# Minibinder replacements against UPF0234 protein CL658_03465

A tyrosine in a loop, flanked by an arginine and an aspartate, marks one end of the binding site on the bacterial UPF0234 protein CL658_03465. The site continues along a helix and into a lysine-rich turn. The binder has 78 residues and presents two helices to this surface. All structures and binding outcomes here come from computation, and none has been measured.

Target sequence: MADKHSFDIISKINLQQLDDAINQALREISNRYDLKDSKTTLEFNNTDNILTLESENDYKLTAAKDIFNNHLIKRKISIKAFNFHDPEKATGSRIRQKATVQQGIPQEKSKEIVKFIKSLNTKTQAQITGDSLRVTGKKIDDLQTIIQELKNSSIDCAMSFENFK

Starting binder: RRRYSEEERREFEREFQAFEADFIQRMRDPEELRREVRQTGDPQQYREVQEWFPQFRAHLLQYFNAFRQEYEEFLRQQ

The predicted pose of the binder on its target:
Amino acid sequence: MADKHSFDIISKINLQQLDDAINQALREISNRYDLKDSKTTLEFNNTDNILTLESENDYKLTAAKDIFNNHLIKRKISIKAFNFHDPEKATGSRIRQKATVQQGIPQEKSKEIVKFIKSLNTKTQAQITGDSLRVTGKKIDDLQTIIQELKNSSIDCAMSFENFK
Amino acid sequence: RRRYSEEERREFEREFQAFEADFIQRMRDPEELRREVRQTGDPQQYREVQEWFPQFRAHLLQYFNAFRQEYEEFLRQQ
Repeated sequence: MADKHSFDIISKINLQQLDDAINQALREISNRYDLKDSKTTLEFNNTDNILTLESENDYKLTAAKDIFNNHLIKRKISIKAFNFHDPEKATGSRIRQKATVQQGIPQEKSKEIVKFIKSLNTKTQAQITGDSLRVTGKKIDDLQTIIQELKNSSIDCAMSFENFK
Repeated sequence: RRRYSEEERREFEREFQAFEADFIQRMRDPEELRREVRQTGDPQQYREVQEWFPQFRAHLLQYFNAFRQEYEEFLRQQ
């Protein structure tokens, strides 16, 4: 029997927890004296994976984003999954900022991860499977090494390690 | 000179006191959050918090200093 072990590298956000984070962030914003009248909105569109934050000005937009990030962290949602673009002007002299929300590992990041794993010089194989990766090897210690090195790496990608076999 | 009604003065004082108390708690919260994330054992999440923590703290200080300046100006006019 050829004993092979594997795990998957994935990037998925629990949408119920994201909705909870959004709702709690908006509640905190409505209770803050400096933000309660800002008419700040924070909405996630699951169809295109775009999060839209809108507020009265740059200061309040930044404060709202900090509040949102705090609620993400409390729920163990990676803040790296939210790729915020430059702020833009909205109706009524307001400021809007959109974020692309990462669901799945982008192809370019998958290639970077495969290259990184190869550089560790372990007897393992990394295979890109759609928007995730599978790492296979004969030694569990090699797989554990890869996980630790990936967690310590500077790769700018939200990663979770699942499906251990 | 500013003309503040008595009600406006009470509201501004209450807002500043609430904001000051909230700011003090918020300065403690990032350290507690870092500790909690470390305890849950996700080193990637902990590194993300470590990268964002200085910006988060700088934003909080900026907010507090701006509001404190408004309150100090209010006090000079009393």

Each variant is built on, and compared with, the best design so far, called the template. Replacements always refer to the binder.

## E15D/Q45F

Binder Glu15, in the first helix, rests against target Tyr33. Gln45, in the second, hydrogen-bonds to the backbone of target Ile73.

With E15D/Q45F, the binder is predicted to bind more readily, and the variant becomes the template. Asp15 only grazes Tyr33, while Phe45 lies across target Ile73, Lys76, Ile77 and Ser78. Covering this partly nonpolar patch plausibly outweighs the lost hydrogen bond, although neither replacement is tested alone.

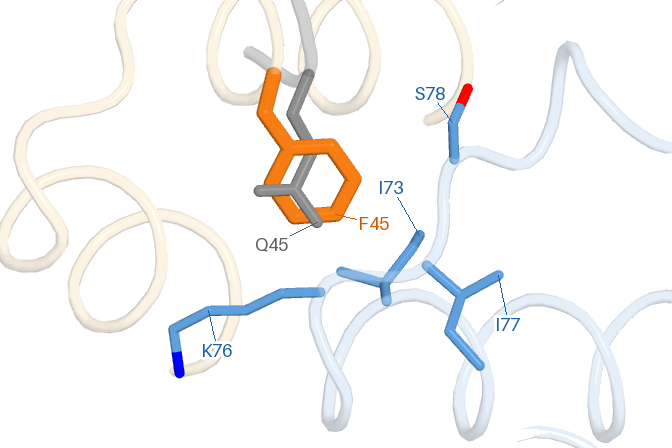
Q45F beside target Ile73, Lys76, Ile77 and Ser78, with the old side chain gray, the new one orange and target residues blue. These views use one predicted model apiece and draw its polar contacts as dashes; only those that persist from model to model count as bonds in the text.

## F19M/D22E/R47W

Binder Phe19 contacts target Tyr33 and Asp34 and makes a backbone hydrogen bond with Tyr33, which Asp22 also touches. Arg47, in the second helix, brushes target Lys151 and Asn152.

In terms of predicted binding, F19M/D22E/R47W is a large step backward from the template. No reliable complex emerges. Losing the rigid ring beside the tyrosine loop may matter, but so may the longer acid or the bulky tryptophan.

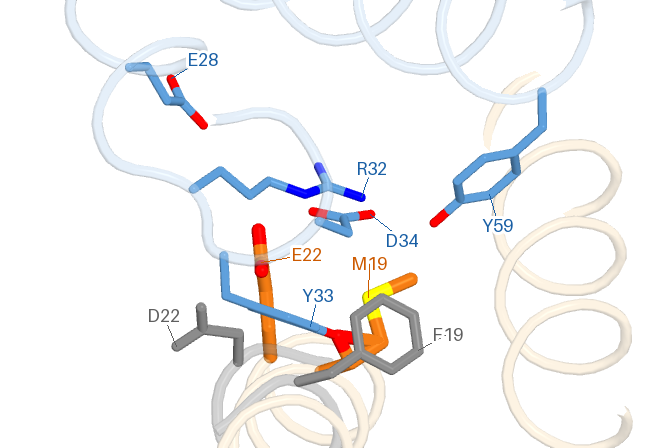
F19M and D22E with target Glu28, Arg32, Tyr33, Asp34 and Tyr59.

## E48A

Binder Glu48, in the second helix, lies along target Ser78, Ile79 and Lys80, hydrogen-bonding to Ser78 and to the backbone of the other two.

When introduced into this binder, E48A severely impairs modelled binding, leaving its placement uncertain. A carboxylate is well suited to accepting hydrogen bonds from exposed backbone amides. Alanine cannot do this, so the replacement probably removes an anchor.

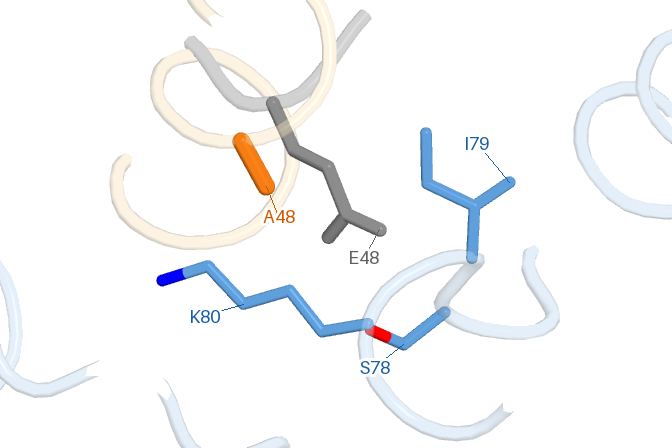
E48A with target Ser78, Ile79 and Lys80.

## R26Y/W52A

Binder Arg26, in the first helix, presses against the like-charged target Arg32. Trp52, in the second, covers target Asn69, Asn70, Ile73 and Ile79.

Our calculations indicate that R26Y/W52A strongly disfavors complex formation. The binder finds no dependable position. Removing the large indole from the isoleucines is a plausible cause, though this pair alone cannot establish it.

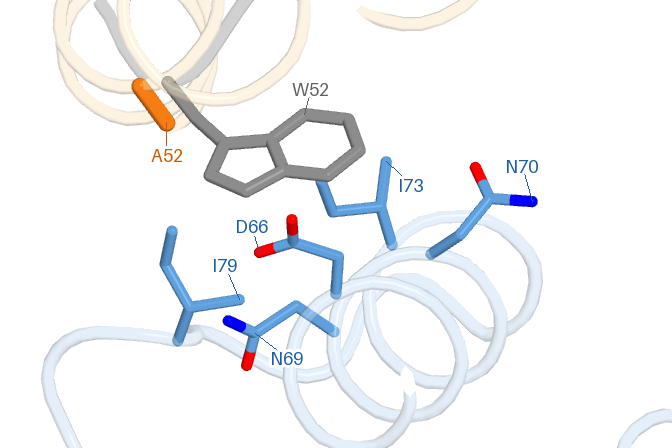
W52A with target Asp66, Asn69, Asn70, Ile73 and Ile79.

## R26Y

Here only binder Arg26, the neighbor of target Arg32, is replaced.

From what the model says, R26Y likely enhances binding, and it is carried forward. Tyr26 lightly touches target Asn70. Binder Phe19 moves from target Tyr33 and Asp34 to Arg32, Phe56 gains target Asn70, and His59 leaves target Thr62. Relief of charge repulsion probably explains the gain, which also points to W52A as the liability in the previous variant.

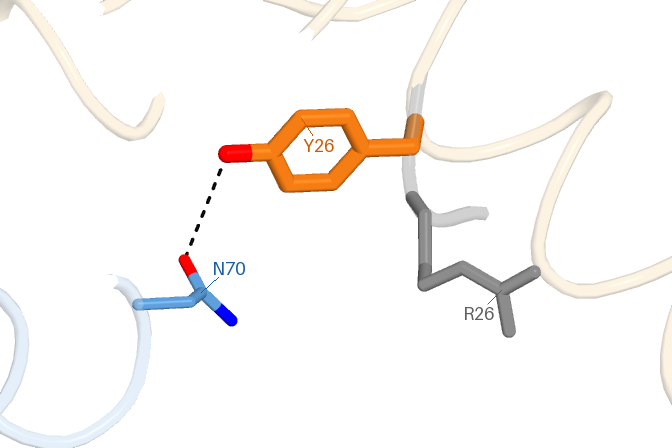
R26Y with target Asn70, the two binders superimposed.

## V49L/F67L

In the binder's second helix, Val49 sits against target Ile73 and Phe67 against target Tyr33.

With V49L/F67L, the binder is predicted to bind far less readily and has no convincing docked arrangement. Both positions stay hydrophobic, so shape may be the issue: leucine could crowd Ile73 or be a poor substitute for the flat ring beside Tyr33.

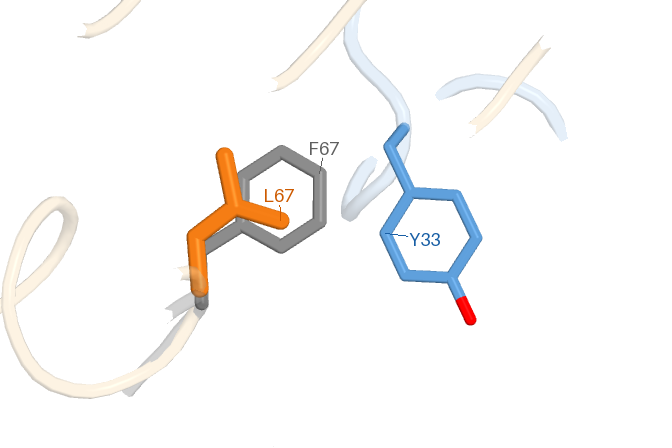
F67L with target Tyr33, the two binders superimposed.

## Q44G/W52A

Binder Gln44, early in the second helix, hydrogen-bonds to the backbone of target Ile155. Trp52 spans target Asn69, Asn70, Ile73 and Ile79.

For predicted binding, Q44G/W52A falls far behind the template, with no trustworthy complex. The missing tryptophan is again the main suspect, although glycine may also loosen the helix.

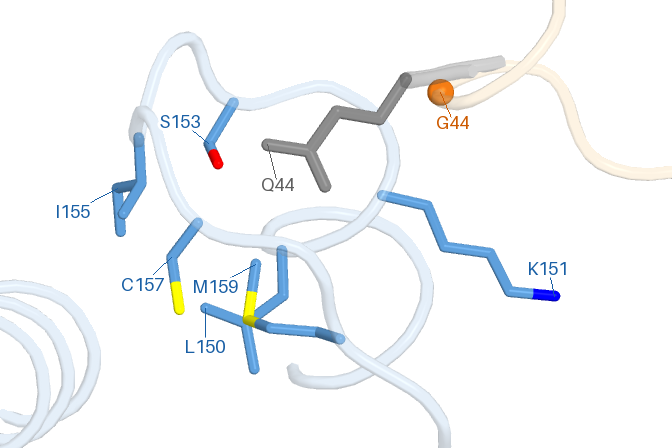
Q44G with target Leu150, Lys151, Ser153, Ile155, Cys157 and Met159.

## R47Y/F67Y

Binder Arg47 now hydrogen-bonds to the backbone of target Ser153, and Phe67 leans on target Tyr33.

Introducing R47Y/F67Y greatly impairs computed binding, and the interface is unresolved. Tyrosine may not reach the backbone as flexible arginine does, or the added hydroxyl at position 67 may fit badly. Neither position is ever changed alone, so the cause stays open.

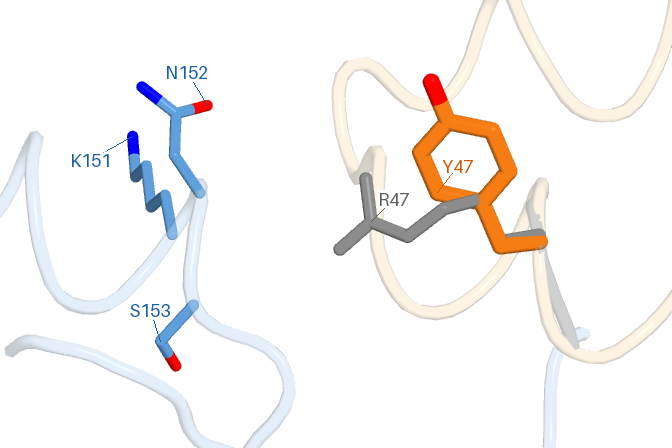
R47Y with target Lys151, Asn152 and Ser153.

## F45I/H59L

Binder Phe45 covers target Ile73, Lys76, Ile77 and Ser78. Farther along the second helix, His59 touches and hydrogen-bonds to target Asp66.

The calculations indicate that F45I/H59L heavily disfavors the complex, yielding no credible binding mode. Isoleucine offers less surface than the ring, and leucine has no hydrogen-bond donor for Asp66. Either loss could be responsible.

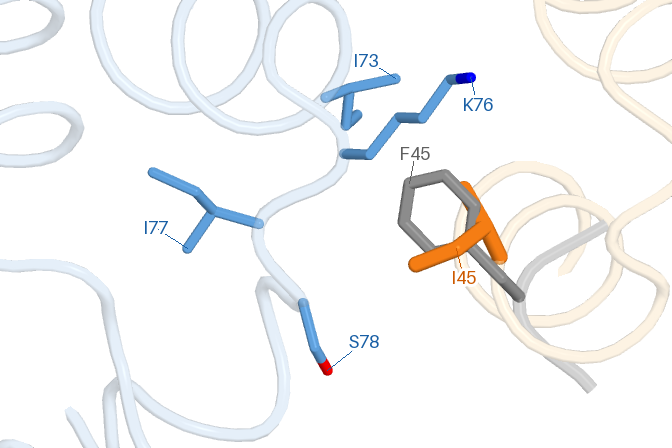
F45I with target Ile73, Lys76, Ile77 and Ser78.

## H59Q

This variant changes only binder His59, the hydrogen-bond partner of target Asp66.

According to the model, H59Q likely diminishes binding sharply, and the binder cannot be placed with confidence. Glutamine can donate hydrogen bonds, so polarity alone is apparently insufficient. Its flexible side chain may fail to hold a donor where Asp66 needs one.

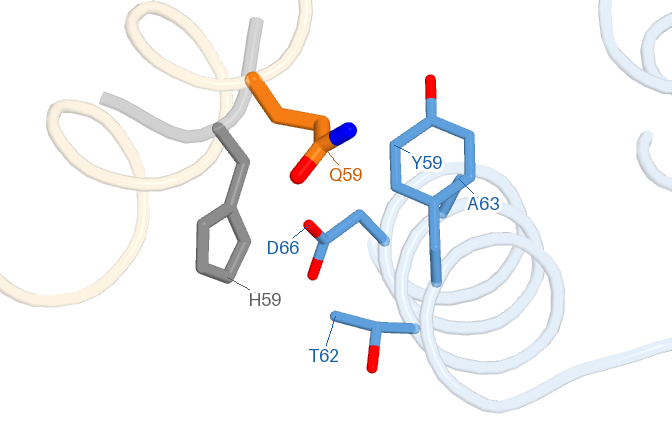
H59Q with target Tyr59, Thr62, Ala63 and Asp66.

## Q50K/W52A

Binder Gln50, in the second helix, has no lasting contact with the target. Trp52 rests on target Asn69, Asn70, Ile73 and Ile79.

With Q50K/W52A, the binder is expected to bind much less readily, and no well-defined complex forms. W52A now accompanies a large predicted loss with three different partners, which strongly suggests that the tryptophan holds the middle of the interface.

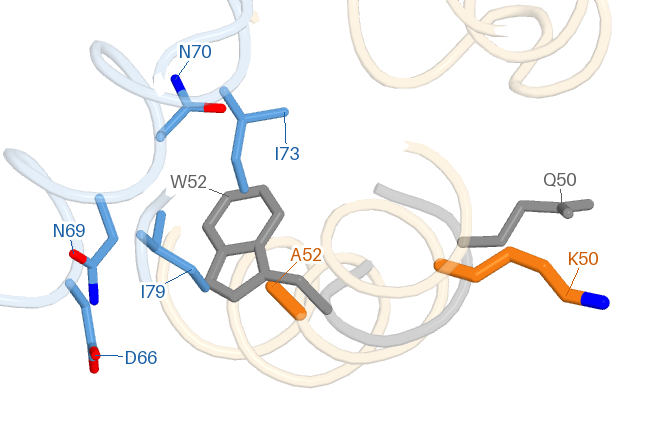
W52A and Q50K with target Asp66, Asn69, Asn70, Ile73 and Ile79.

## E11A/E48A

Binder Glu11, in the first helix, forms a salt bridge with target Lys36. Glu48 hydrogen-bonds along target Ser78, Ile79 and Lys80.

In predicted binding, E11A/E48A is a major step down from the template and again lacks a reliable position. E48A alone gave the same result, so this says little about the value of the salt bridge.

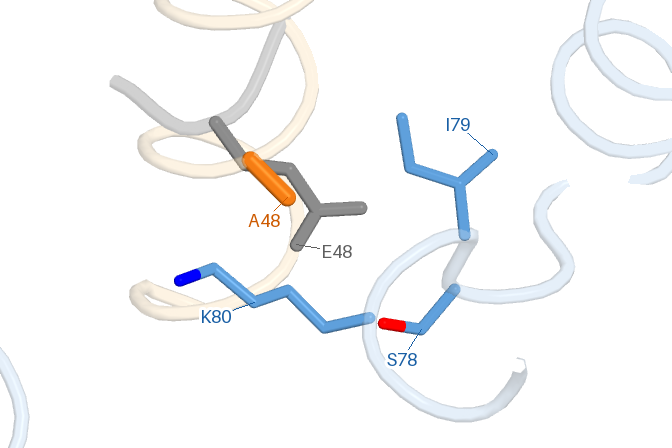
E48A with target Ser78, Ile79 and Lys80.

## E70L

Binder Glu70, late in the second helix, makes only glancing contact with target Tyr33.

Introducing E70L impairs modelled binding, and the template is retained. Leu70 makes no persistent target contact, while binder Tyr26 gains a hydrogen bond to target Lys74. These contacts do not readily explain the decline.

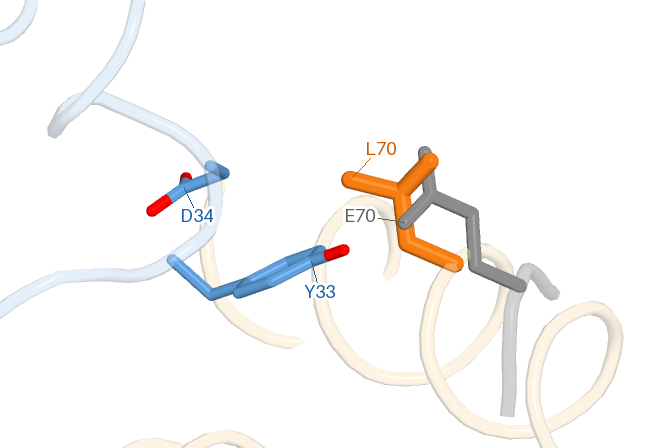
E70L with target Tyr33 and Asp34.

## D22Q/Q44A/F56R

Binder Asp22 has no consistent target contact in this template. Gln44 hydrogen-bonds to the backbone of target Ile155, and Phe56, midway along the second helix, lies against target Asp66 and Asn70.

Our calculations indicate that D22Q/Q44A/F56R favors complex formation, making it the new template. Gln22 remains unengaged, Ala44 touches target Lys151, and Arg56 just reaches target Asp66. Binder Phe19 returns from target Arg32 to Asp34, Tyr26 meets Arg32, Trp52 extends to Asp66, and Phe67 leaves Tyr33.

Arginine may complement the acidic Asp66, but no single replacement can be credited. The Gln44 hydrogen bond is evidently dispensable in this combination.

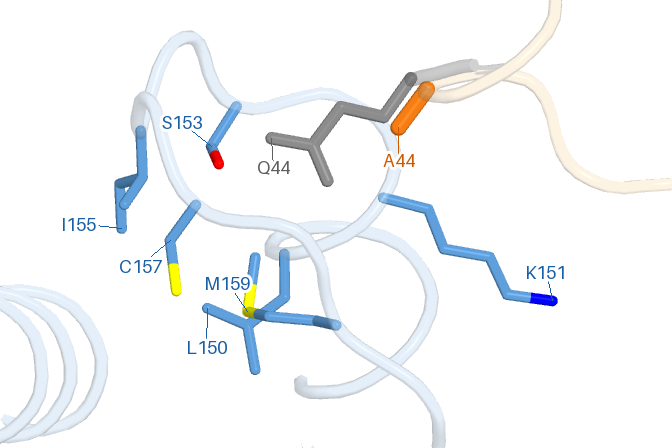
Q44A with target Leu150, Lys151, Ser153, Ile155, Cys157 and Met159.

## H59N/L60A

Binder His59 contacts target Thr62 and Asp66 and hydrogen-bonds to the latter. The adjacent Leu60 has no stable target contact.

From what the model says, H59N/L60A likely enhances binding, and both replacements are kept. Asn59 preserves the Thr62 contact and the Asp66 hydrogen bond, while Ala60 stays clear of the target. Binder Asp15 gains a salt bridge with target Lys36, and Gln22 engages target Arg32 and the Asn31 backbone. Binder Tyr26 leaves Arg32, and Arg47 loses a hydrogen bond to the target Lys151 backbone.

Asparagine, like histidine, may hold a donor close to the helix more firmly than glutamine does. However, L60A and the changed template could also contribute.

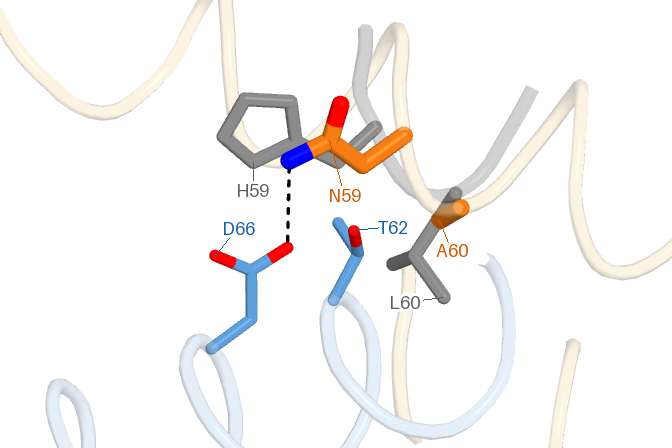
H59N and L60A with target Thr62 and Asp66.

## The resulting design

The best design overall carries E15D/D22Q/R26Y/Q44A/Q45F/F56R/H59N/L60A. Its predicted binding is far better than that of the starting binder, and its interface is modelled with confidence.

Final binder: RRRYSEEERREFERDFQAFEAQFIQYMRDPEELRREVRQTGDPAFYREVQEWFPQRRANALQYFNAFRQEYEEFLRQQ

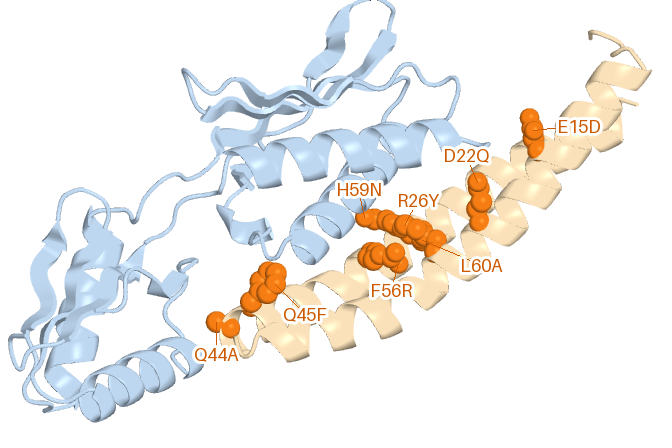
The final complex, with the target pale blue, the binder pale orange and side chains that differ from the start as orange spheres.

## What the predictions favor

The best-supported anchors are on the binder's second helix: a glutamate at 48 to hydrogen-bond along target Ser78 to Lys80, and a tryptophan at 52 over target Ile73 and Ile79. Phenylalanine at 45 and valine at 49 complete the cover of Ile73, though the evidence comes from combined replacements. Position 59 appears to need a well-placed donor for target Asp66, such as histidine or asparagine. Nearby, binder Arg56 hydrogen-bonds to target Asn70 in the final model.

Around the target's tyrosine loop, the favored design uses an acid at 15 for Lys36, glutamine at 22 for the Asn31 and Tyr33 backbone, and aromatic rings at 19, 63 and 67 around Asp34. Binder Tyr63 hydrogen-bonds to that aspartate but is never varied.

The predictions argue against arginine at binder position 26 beside target Arg32, alanine at 48 or 52, glutamine at 59 and leucine at 70. More tentatively, they favor keeping Arg47, which reaches the target Ser153 backbone, over an aromatic replacement.